Designing a nanobody against 7,8-dihydroneopterin aldolase

The target is 7,8-dihydroneopterin aldolase from Cyanophyceae, an enzyme of folate biosynthesis.

Target sequence: MTNNMLTLKREEKGQKKDKNYVDFAVFEIENLRLRTVIGFNDWERENKQDVIVNIKAKFKVGKAAQTDRVEDTVNYKTIVKQVINLVEKSDCNLLETLAQMILDIVMENPLIVWAKVKVDKPFALRFADSVSIKLKATR

The binder is a nanobody, starting from this sequence: QVQLQESGGGLVQPGGSLRLSCAASGSTKNILRMGWYRQAPGKQREPVAISSLFSPPTYAEPVKGRFTISRDNAQNKVYLQMNSLKPEDTAVYYCWLRRLGRLDESWGQGTQVTVSS

Folding the sequences together gives this model.
């Protein structure tokens, strides 16, 4: 039984080594705070609301750890810029739709093995701090 | 609803060139991927060239170096430049797209390309 839950294979410590033992990594974009039109009620169609975006993605490291070149890895600054631009111009009725659009952006990079997206709509409900939708895609 | 209209198909001699065009109309906001599939008689429909909004275009191995896809996002059009055509390229070519945040796909009716002497 191996421990393969989206972490580096640390259980292989002390074993005879391939020169490149790091195969995968995970990056996170935490609490990206944006404003957009979201929801189906009349007021929501005309007014922007706060949303909080969280992205977590596993990707293949490949040669990037040896080359130290940005073109050999996932450029999460580019992903963030694309997500910001998309979200701020969007006018989705459903959180599910917005989350799927963000997930599509992340999954366009072929190095991504899986991605998870959470979109929060803070203070959208009277007695809750937030309502949120989480989506996952695996390649 | 998205409607796709292909044009530019026809009969061409081996070694010749054709340029296919596809225009999308209707609900065309946020097109993520747009491109071309083909289906030869008795074969399954296969991808040929796909343009993506956020990544480089992809090509089927038999067409690499001969076919070039390009996309006009302002007019919601996609083009396929087909050079050095071979008889095995004979097929119905279908325009295809997928919108960002949607799982459904849209297909054109297809345009015939015939490569023959």
């Amino acid at each position: 039984m191996t421990n393969n839950m989206l972490t580096l294979k640390r259980e292989e410590k002390g074993q005879k080594k391939d020169k490149n033992y790091v195969d995968f990594a995970v990056f996170e974009i935490e609490n990206l705070r944006l404003r957009t039109v979201i929801g189906f009620n009349d007021w929501e169609r005309e007014n922007k609301q706060d949303v909080i975006v969280n992205i977590k993605a596993k990707f293949k490291v490949g040669k990037a750890a040896q080359t130290d070149r940005v073109e050999d890895t996932v450029n999460y600054k580019t992903i963030v810029k694309q997500v910001i631009n998309l979200v701020e111009k969007s006018d989705c009725n459903l959180l599910e739709t917005l989350a799927q659009m963000i997930l599509d952006i992340v999954m366009e990079n072929p190095l991504i093995v899986w991605a998870k997206v959470k979109v929060d709509k803070p203070f959208a409900l009277r007695f809750a701090d937030s309502v949120s939708i989480k989506l996952k895609a695996t390649r | 609803q998205v409607q796709l209209q292909e044009s530019g198909g026809g009969l061409v001699q081996p070694g010749g060139s054709l340029r296919l065009s596809c225009a999308a109309s209707g609900s065309t906001k946020n097109i993520l991927r747009m491109g071309w599939y083909r289906q030869a008689p008795g074969k399954q429909r296969e991808p040929v060239a796909i343009s993506s909004l956020f990544s480089p275009p992809t090509y089927a191995e038999p067409v690499k170096g001969r076919f070039t896809i390009s996309r006009d996002n302002a007019q919601n059009k996609v083009y396929l430049q087909m050079n050095s055509l071979k008889p095995e390229d004979t097929a119905v070519y279908y325009c295809w797209l997928r919108r960002l945040g949607r799982l459904d796909e849209s297909w054109g009716q297809g345009t015939q390309v015939t490569v023959s002497s």

The target site is mostly helical, with hydrophobic Ile79, Leu86, Met101 and Ile105 alongside polar Gln82, basic Lys89 and acidic Asp104 and Glu108. Loops add Ser90, Asp91, Asn109 and Pro110. Numbering runs sequentially along each chain, without an antibody scheme.

All structures and binding effects here are computed, not measured. Each mutant is built from, and compared with, the best design so far, which we call the reference.

The first mutant combines Leu53 to Phe and Thr58 to Glu in the binder's CDR2 loop with Leu103 to Arg in CDR3. The starting design has no reliable placement on the target, so its contacts are unknown. Carrying these substitutions, the binder is predicted to attach less firmly. Its placement stays uncertain, and no single substitution can be blamed.

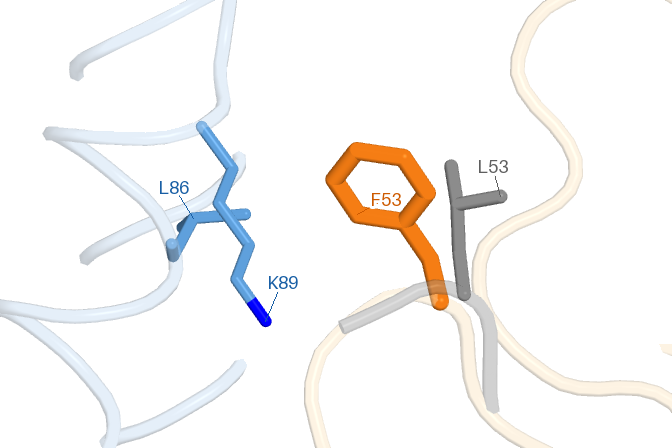
Leu53 to Phe near target Leu86 and Lys89, with the old binder laid onto the new pose (old side chain gray, new orange, target blue). These views use one predicted model apiece and draw its polar contacts as dashes; some don't hold up in repeat predictions, and the text doesn't count them.

Next, CDR3 Leu100, also without assignable contacts, becomes the shorter Val. Grafting this onto the reference loosens its predicted grip. No dependable pose emerges to explain why.

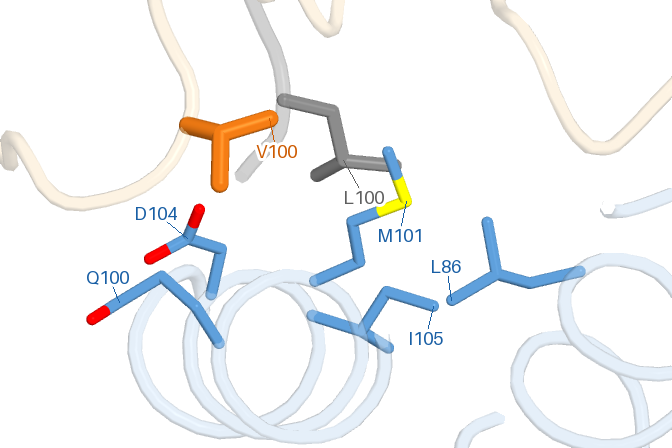
Leu100 to Val, with target Leu86, Gln100, Met101, Asp104 and Ile105.

Leu100 to Arg puts a positive charge at the same binder position. In a word, the prediction is worse. The pose is again unresolved, though both results suggest that leucine's size and hydrophobicity suit this position.

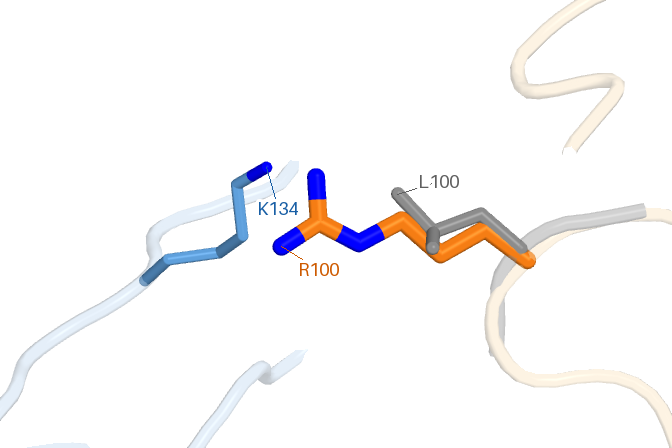
Leu100 to Arg near target Lys134, with the old binder laid onto the new pose.

Arg98 to Lys keeps the charge of a CDR3 residue whose partners are so far unknown. The computed outcome is no real change in binding. The mutant cannot be placed reliably either, and the starting design remains the reference.

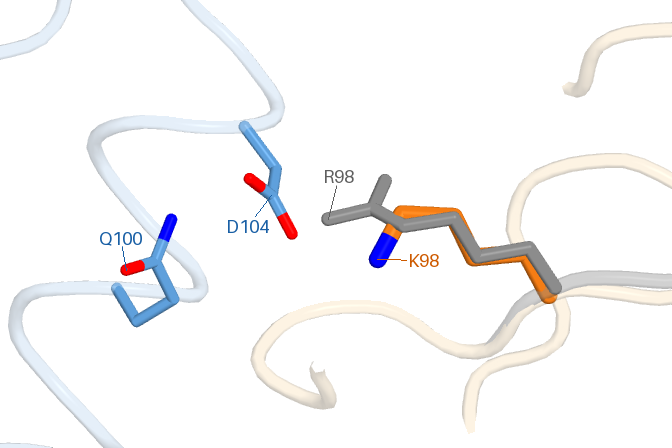
Arg98 to Lys, with target Gln100 and Asp104.

Ser55 to Ala removes a hydroxyl from CDR2, again with no established contacts to go on. This mutant is predicted to outperform the reference, and replaces it. A credible pose now appears, with Ala55 against target Glu108. A nonpolar side chain may sit better along that glutamate's carbon stem.

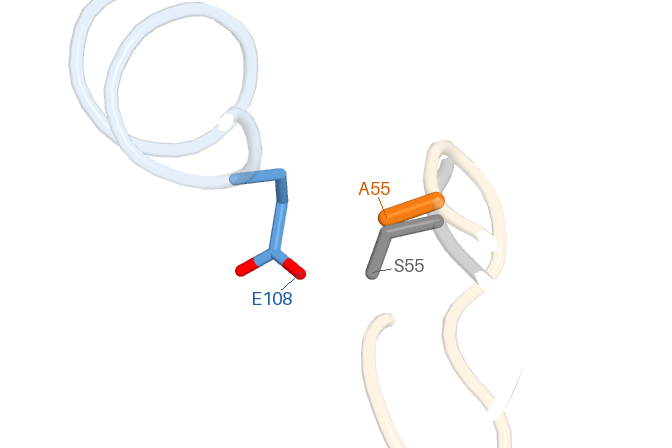
Ser55 to Ala, with target Glu108.

In this pose, CDR2 Phe54 rests against target Gln82, Ile105 and Glu108. Carrying Phe54 to Leu, the binder is expected to attach less firmly. The pose becomes uncertain, suggesting that, with its present neighbours, position 54 benefits from the ring's broader surface.

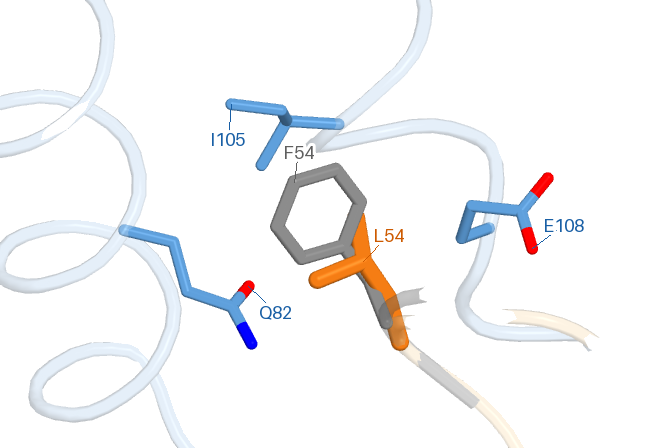
Phe54 to Leu, with target Gln82, Ile105 and Glu108.

Arg98 to Tyr replaces a binder residue that forms a salt bridge with target Asp104. Grafting it onto the reference greatly loosens the modelled grip. No trustworthy pose remains, and the likely cause is that neutral tyrosine cannot supply the charge pairing that arginine or lysine can.

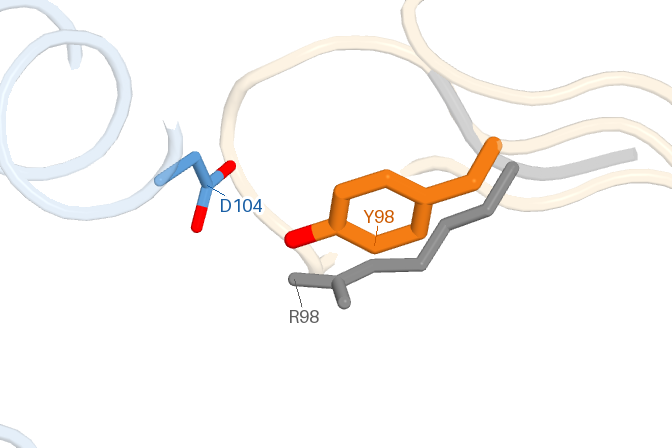
Arg98 to Tyr, with target Asp104.

Now take Asn30 to Val in CDR1 together with Phe54 to Arg. Asn30 only grazes target Met101, while Phe54 lies against Gln82, Ile105 and Glu108. Put briefly, the prediction is far worse. The binder loses its defined placement, perhaps because a charge is poorly tolerated beside target Ile105, although the two effects cannot be separated.

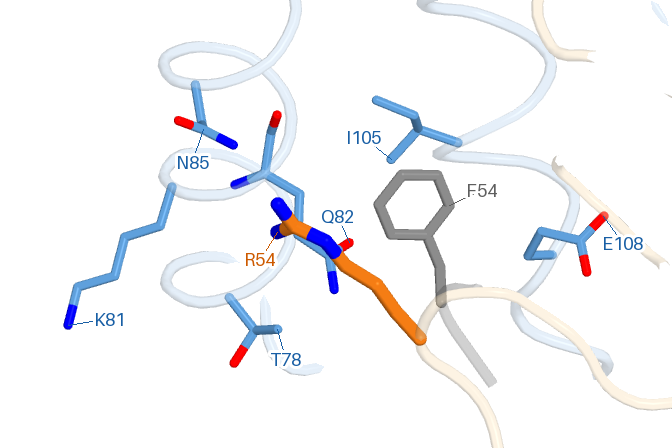
Phe54 to Arg, laid onto the reference pose, with target residues including Gln82, Ile105 and Glu108.

Ser52 to Gly and Ala55 to Glu alter two CDR2 residues that meet target Glu108, the serine through a hydrogen bond and the alanine through packing. The predicted outcome is a large loss of binding. There is no clear pose to inspect, but removing the hydroxyl and setting one acid beside another could both contribute.

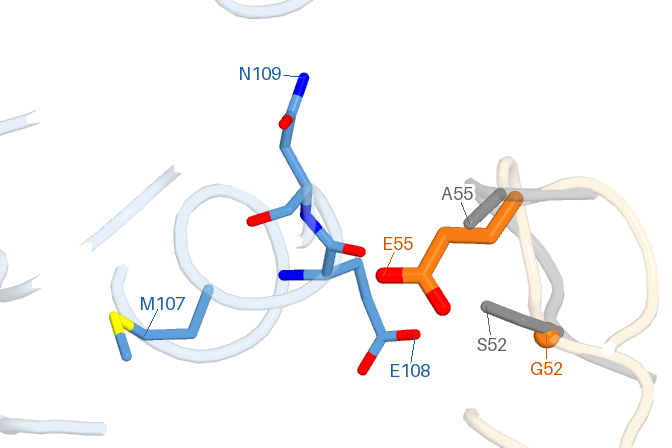
Ser52 to Gly and Ala55 to Glu, laid onto the reference pose, with target Met107, Glu108 and Asn109.

Asn30 to Phe enlarges the CDR1 residue that just brushes target Met101. In the calculation this mutant outperforms the reference, so Phe30 is carried forward. The ring lies against target Leu86, Lys89, Ser90 and Met101, probably covering nonpolar surface that the small, polar asparagine leaves exposed.

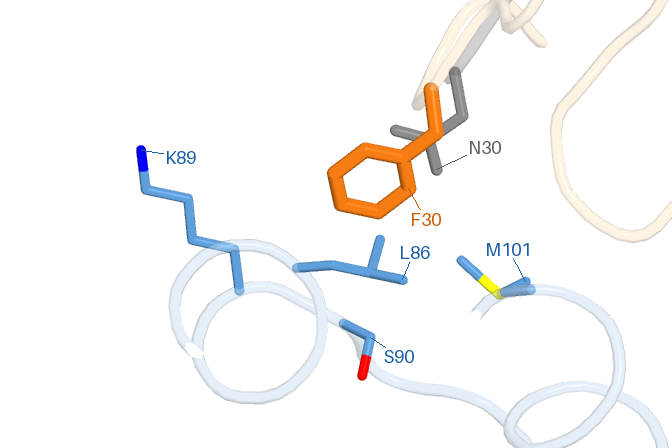
Asn30 to Phe, with target Leu86, Lys89, Ser90 and Met101.

Phe54 to Leu returns on this new reference, where the ring still contacts target Gln82, Ile105 and Glu108. Carrying it, the binder is predicted to attach much less firmly. The pose is once more undefined, so Phe30 apparently does not make up for the smaller side chain.

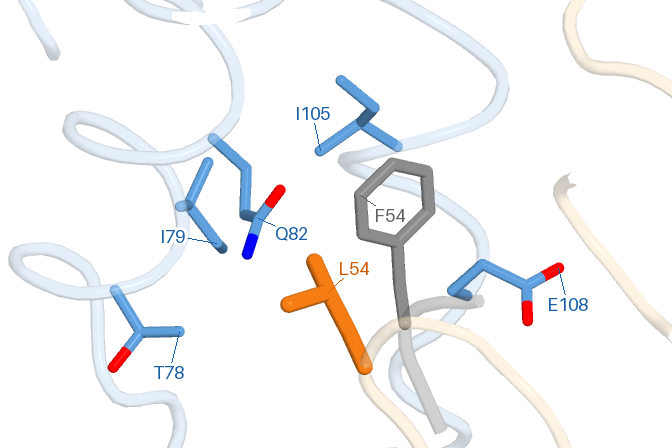
Phe54 to Leu, with target Thr78, Ile79, Gln82, Ile105 and Glu108.

Consider Thr28 to Val in CDR1 with Arg102 to His in CDR3. Thr28 has no consistent target contact, and Arg102 only skims target Asp104. Grafting the pair onto the reference improves its predicted grip, and both are kept. Val28 remains unengaged, while His102 lightly touches target Thr97, Gln100 and Asp104. Elsewhere, binder Phe54 gains target Leu86 and binder Leu103 gains target Gln100. The benefit may therefore be indirect, and neither substitution can claim it alone.

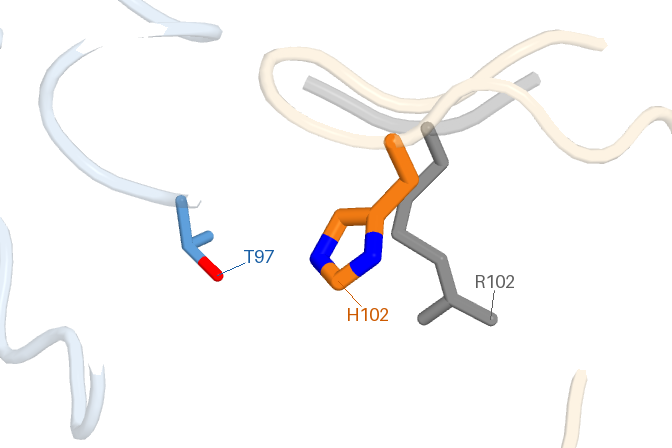
Arg102 to His, with target Thr97.

Ala55 to Phe puts a ring where the binder's alanine now makes only glancing contact with target Glu108. Summed up, the prediction is far worse. Phe55 lies against target Glu108 and Asn109, but binder Phe54 loses Leu86 and binder Leu103 loses Gln100. Adjacent rings at 54 and 55 may shift the binder away from those target residues.

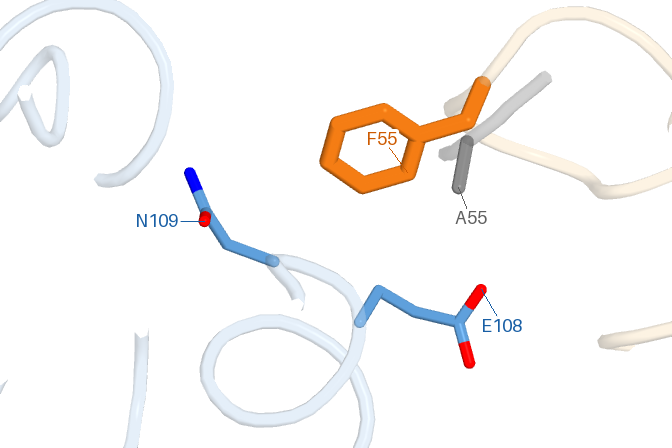
Ala55 to Phe, with target Glu108 and Asn109.

Phe30 to Leu trims a binder side chain that currently covers target Leu86, Lys89 and Met101. The computed outcome is a loss of binding. Leu30 scarcely reaches Leu86, binder Phe54 loses that same partner, and binder Lys29 gives up a hydrogen bond to the target's Lys89 backbone. This patch seems to need reach as well as hydrophobicity.

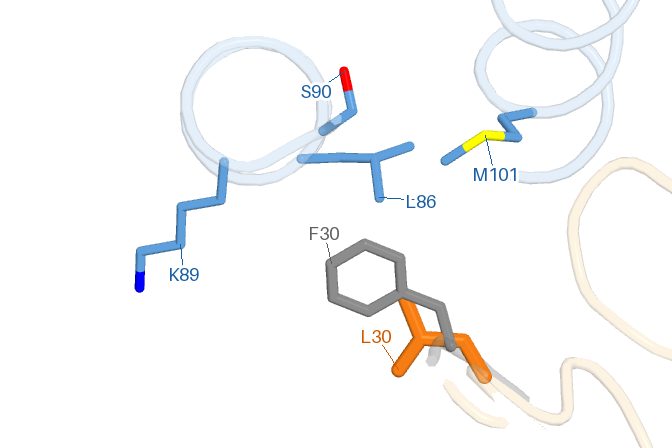
Phe30 to Leu, with target Leu86, Lys89, Ser90 and Met101.

Another mutant pairs Ala55 to Phe with Leu103 to Ser. The alanine grazes target Glu108, and the leucine leans on target Gln100. This set is predicted to underperform the reference by a wide margin. Phe55 meets Glu108 and Asn109, but Ser103 finds no steady partner. Target Asp104 loses both its packing with binder Leu32 and its salt bridge with Arg98, and binder Phe54 leaves Leu86. Those losses probably outweigh the added contact, though Phe55 alone is already costly here, so the serine's share is unclear.

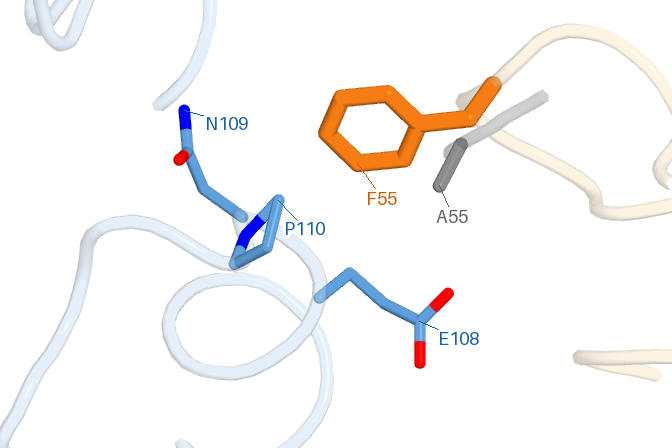
Ala55 to Phe in the mutant with Ser103, with target Glu108, Asn109 and Pro110.

Phe54 to Leu now comes with Trp96 to Arg in CDR3. Phe54 contacts target Gln82, Leu86, Ile105 and Glu108, whereas Trp96 has no lasting target contact. Carrying both, the binder is expected to attach far less firmly. Leu54 keeps only Gln82 and Ile105, and Arg96 gains no steady partner. Also gone are the links from binder Ser52, Arg98 and Leu103 to target Glu108, Asp104 and Gln100, respectively. Reduced bulk in CDR2 may unsettle the interface, though Arg96 could contribute.

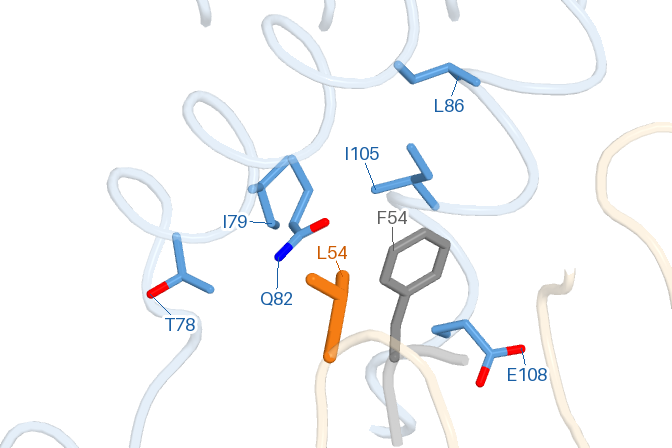
Phe54 to Leu in the mutant with Arg96, with target residues including Gln82, Leu86, Ile105 and Glu108.

Now combine Phe54 to Leu, Ala55 to Phe and Trp96 to Arg. In the reference, Phe54 covers target Gln82, Leu86, Ile105 and Glu108, Ala55 brushes Glu108, and Trp96 has no steady partner. Grafting all three onto the reference improves its predicted grip, and they are kept. Leu54 now meets target Thr78, Ile79, Ile105, Glu108 and Asn109, while Phe55 lies against Glu108, Asn109 and Pro110. Binder Leu53 gains target Gln82 and Ile105, and binder Leu100 also gains Ile105. In exchange, binder Lys29 loses its hydrogen bond to the Lys89 backbone, Phe30 leaves Met101 and Leu103 leaves Gln100.

This mutant differs from the previous one only by Phe55, so a substitution that is harmful alone helps alongside Leu54 and Arg96. A plausible reading is that the smaller residue at 54 makes room for a ring at 55, letting CDR2 settle differently. Arg96 is never tested alone, and its contacts reveal no role.

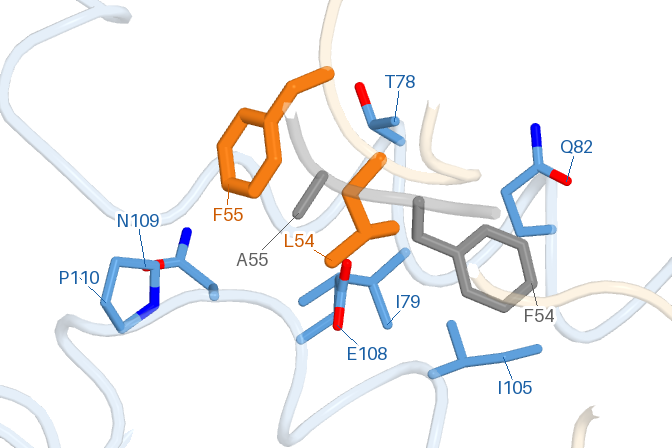
Phe54 to Leu and Ala55 to Phe, with target Thr78, Ile79, Gln82, Ile105, Glu108, Asn109 and Pro110.

This mutant is the best design overall, differing from the start by Val28, Phe30, Leu54, Phe55, Arg96 and His102. It is predicted to bind far better than the starting nanobody, with moderate confidence in the modelled interface.

Final sequence: QVQLQESGGGLVQPGGSLRLSCAASGSVKFILRMGWYRQAPGKQREPVAISSLLFPPTYAEPVKGRFTISRDNAQNKVYLQMNSLKPEDTAVYYCRLRRLGHLDESWGQGTQVTVSS

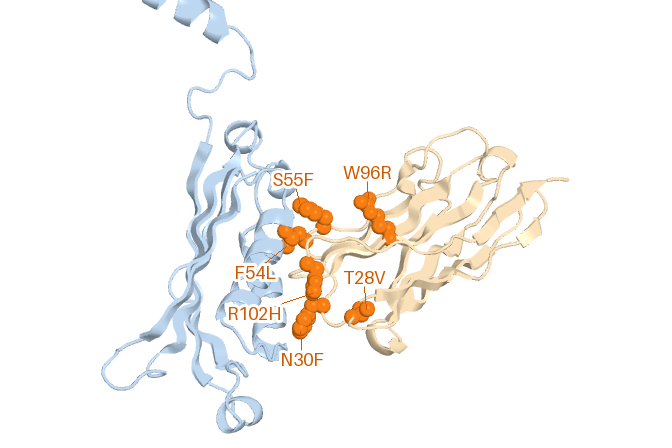
The whole final complex, with the target pale blue, the binder pale orange and side chains that differ from the start as orange spheres.

For this target, the predictions favor hydrophobic packing supported by complementary charges. An aromatic ring at binder position 30 covers target Leu86, Lys89 and Ser90, while leucines at 53, 54 and 100 gather around target Ile105. Binder Arg98, Arg33 and Lys29 form salt bridges with target Asp104, Glu108 and Asp91, respectively, and the backbone of binder Gly101 hydrogen bonds to Asp104. Of those charged positions only 98 is varied, and it appears to need a positive side chain.

Positions 54 and 55 are best chosen together. The predictions favor one ring beside a smaller nonpolar residue, either Phe54 with Ala55 or, better still and with Arg96 present, Leu54 with Phe55. They disfavor rings at both positions, Leu54 beside Ala55, a smaller residue at 30, Tyr at 98, and Val or Arg at 100. Charged residues at 54 or 55 also look worth avoiding, though that evidence comes only from combined substitutions.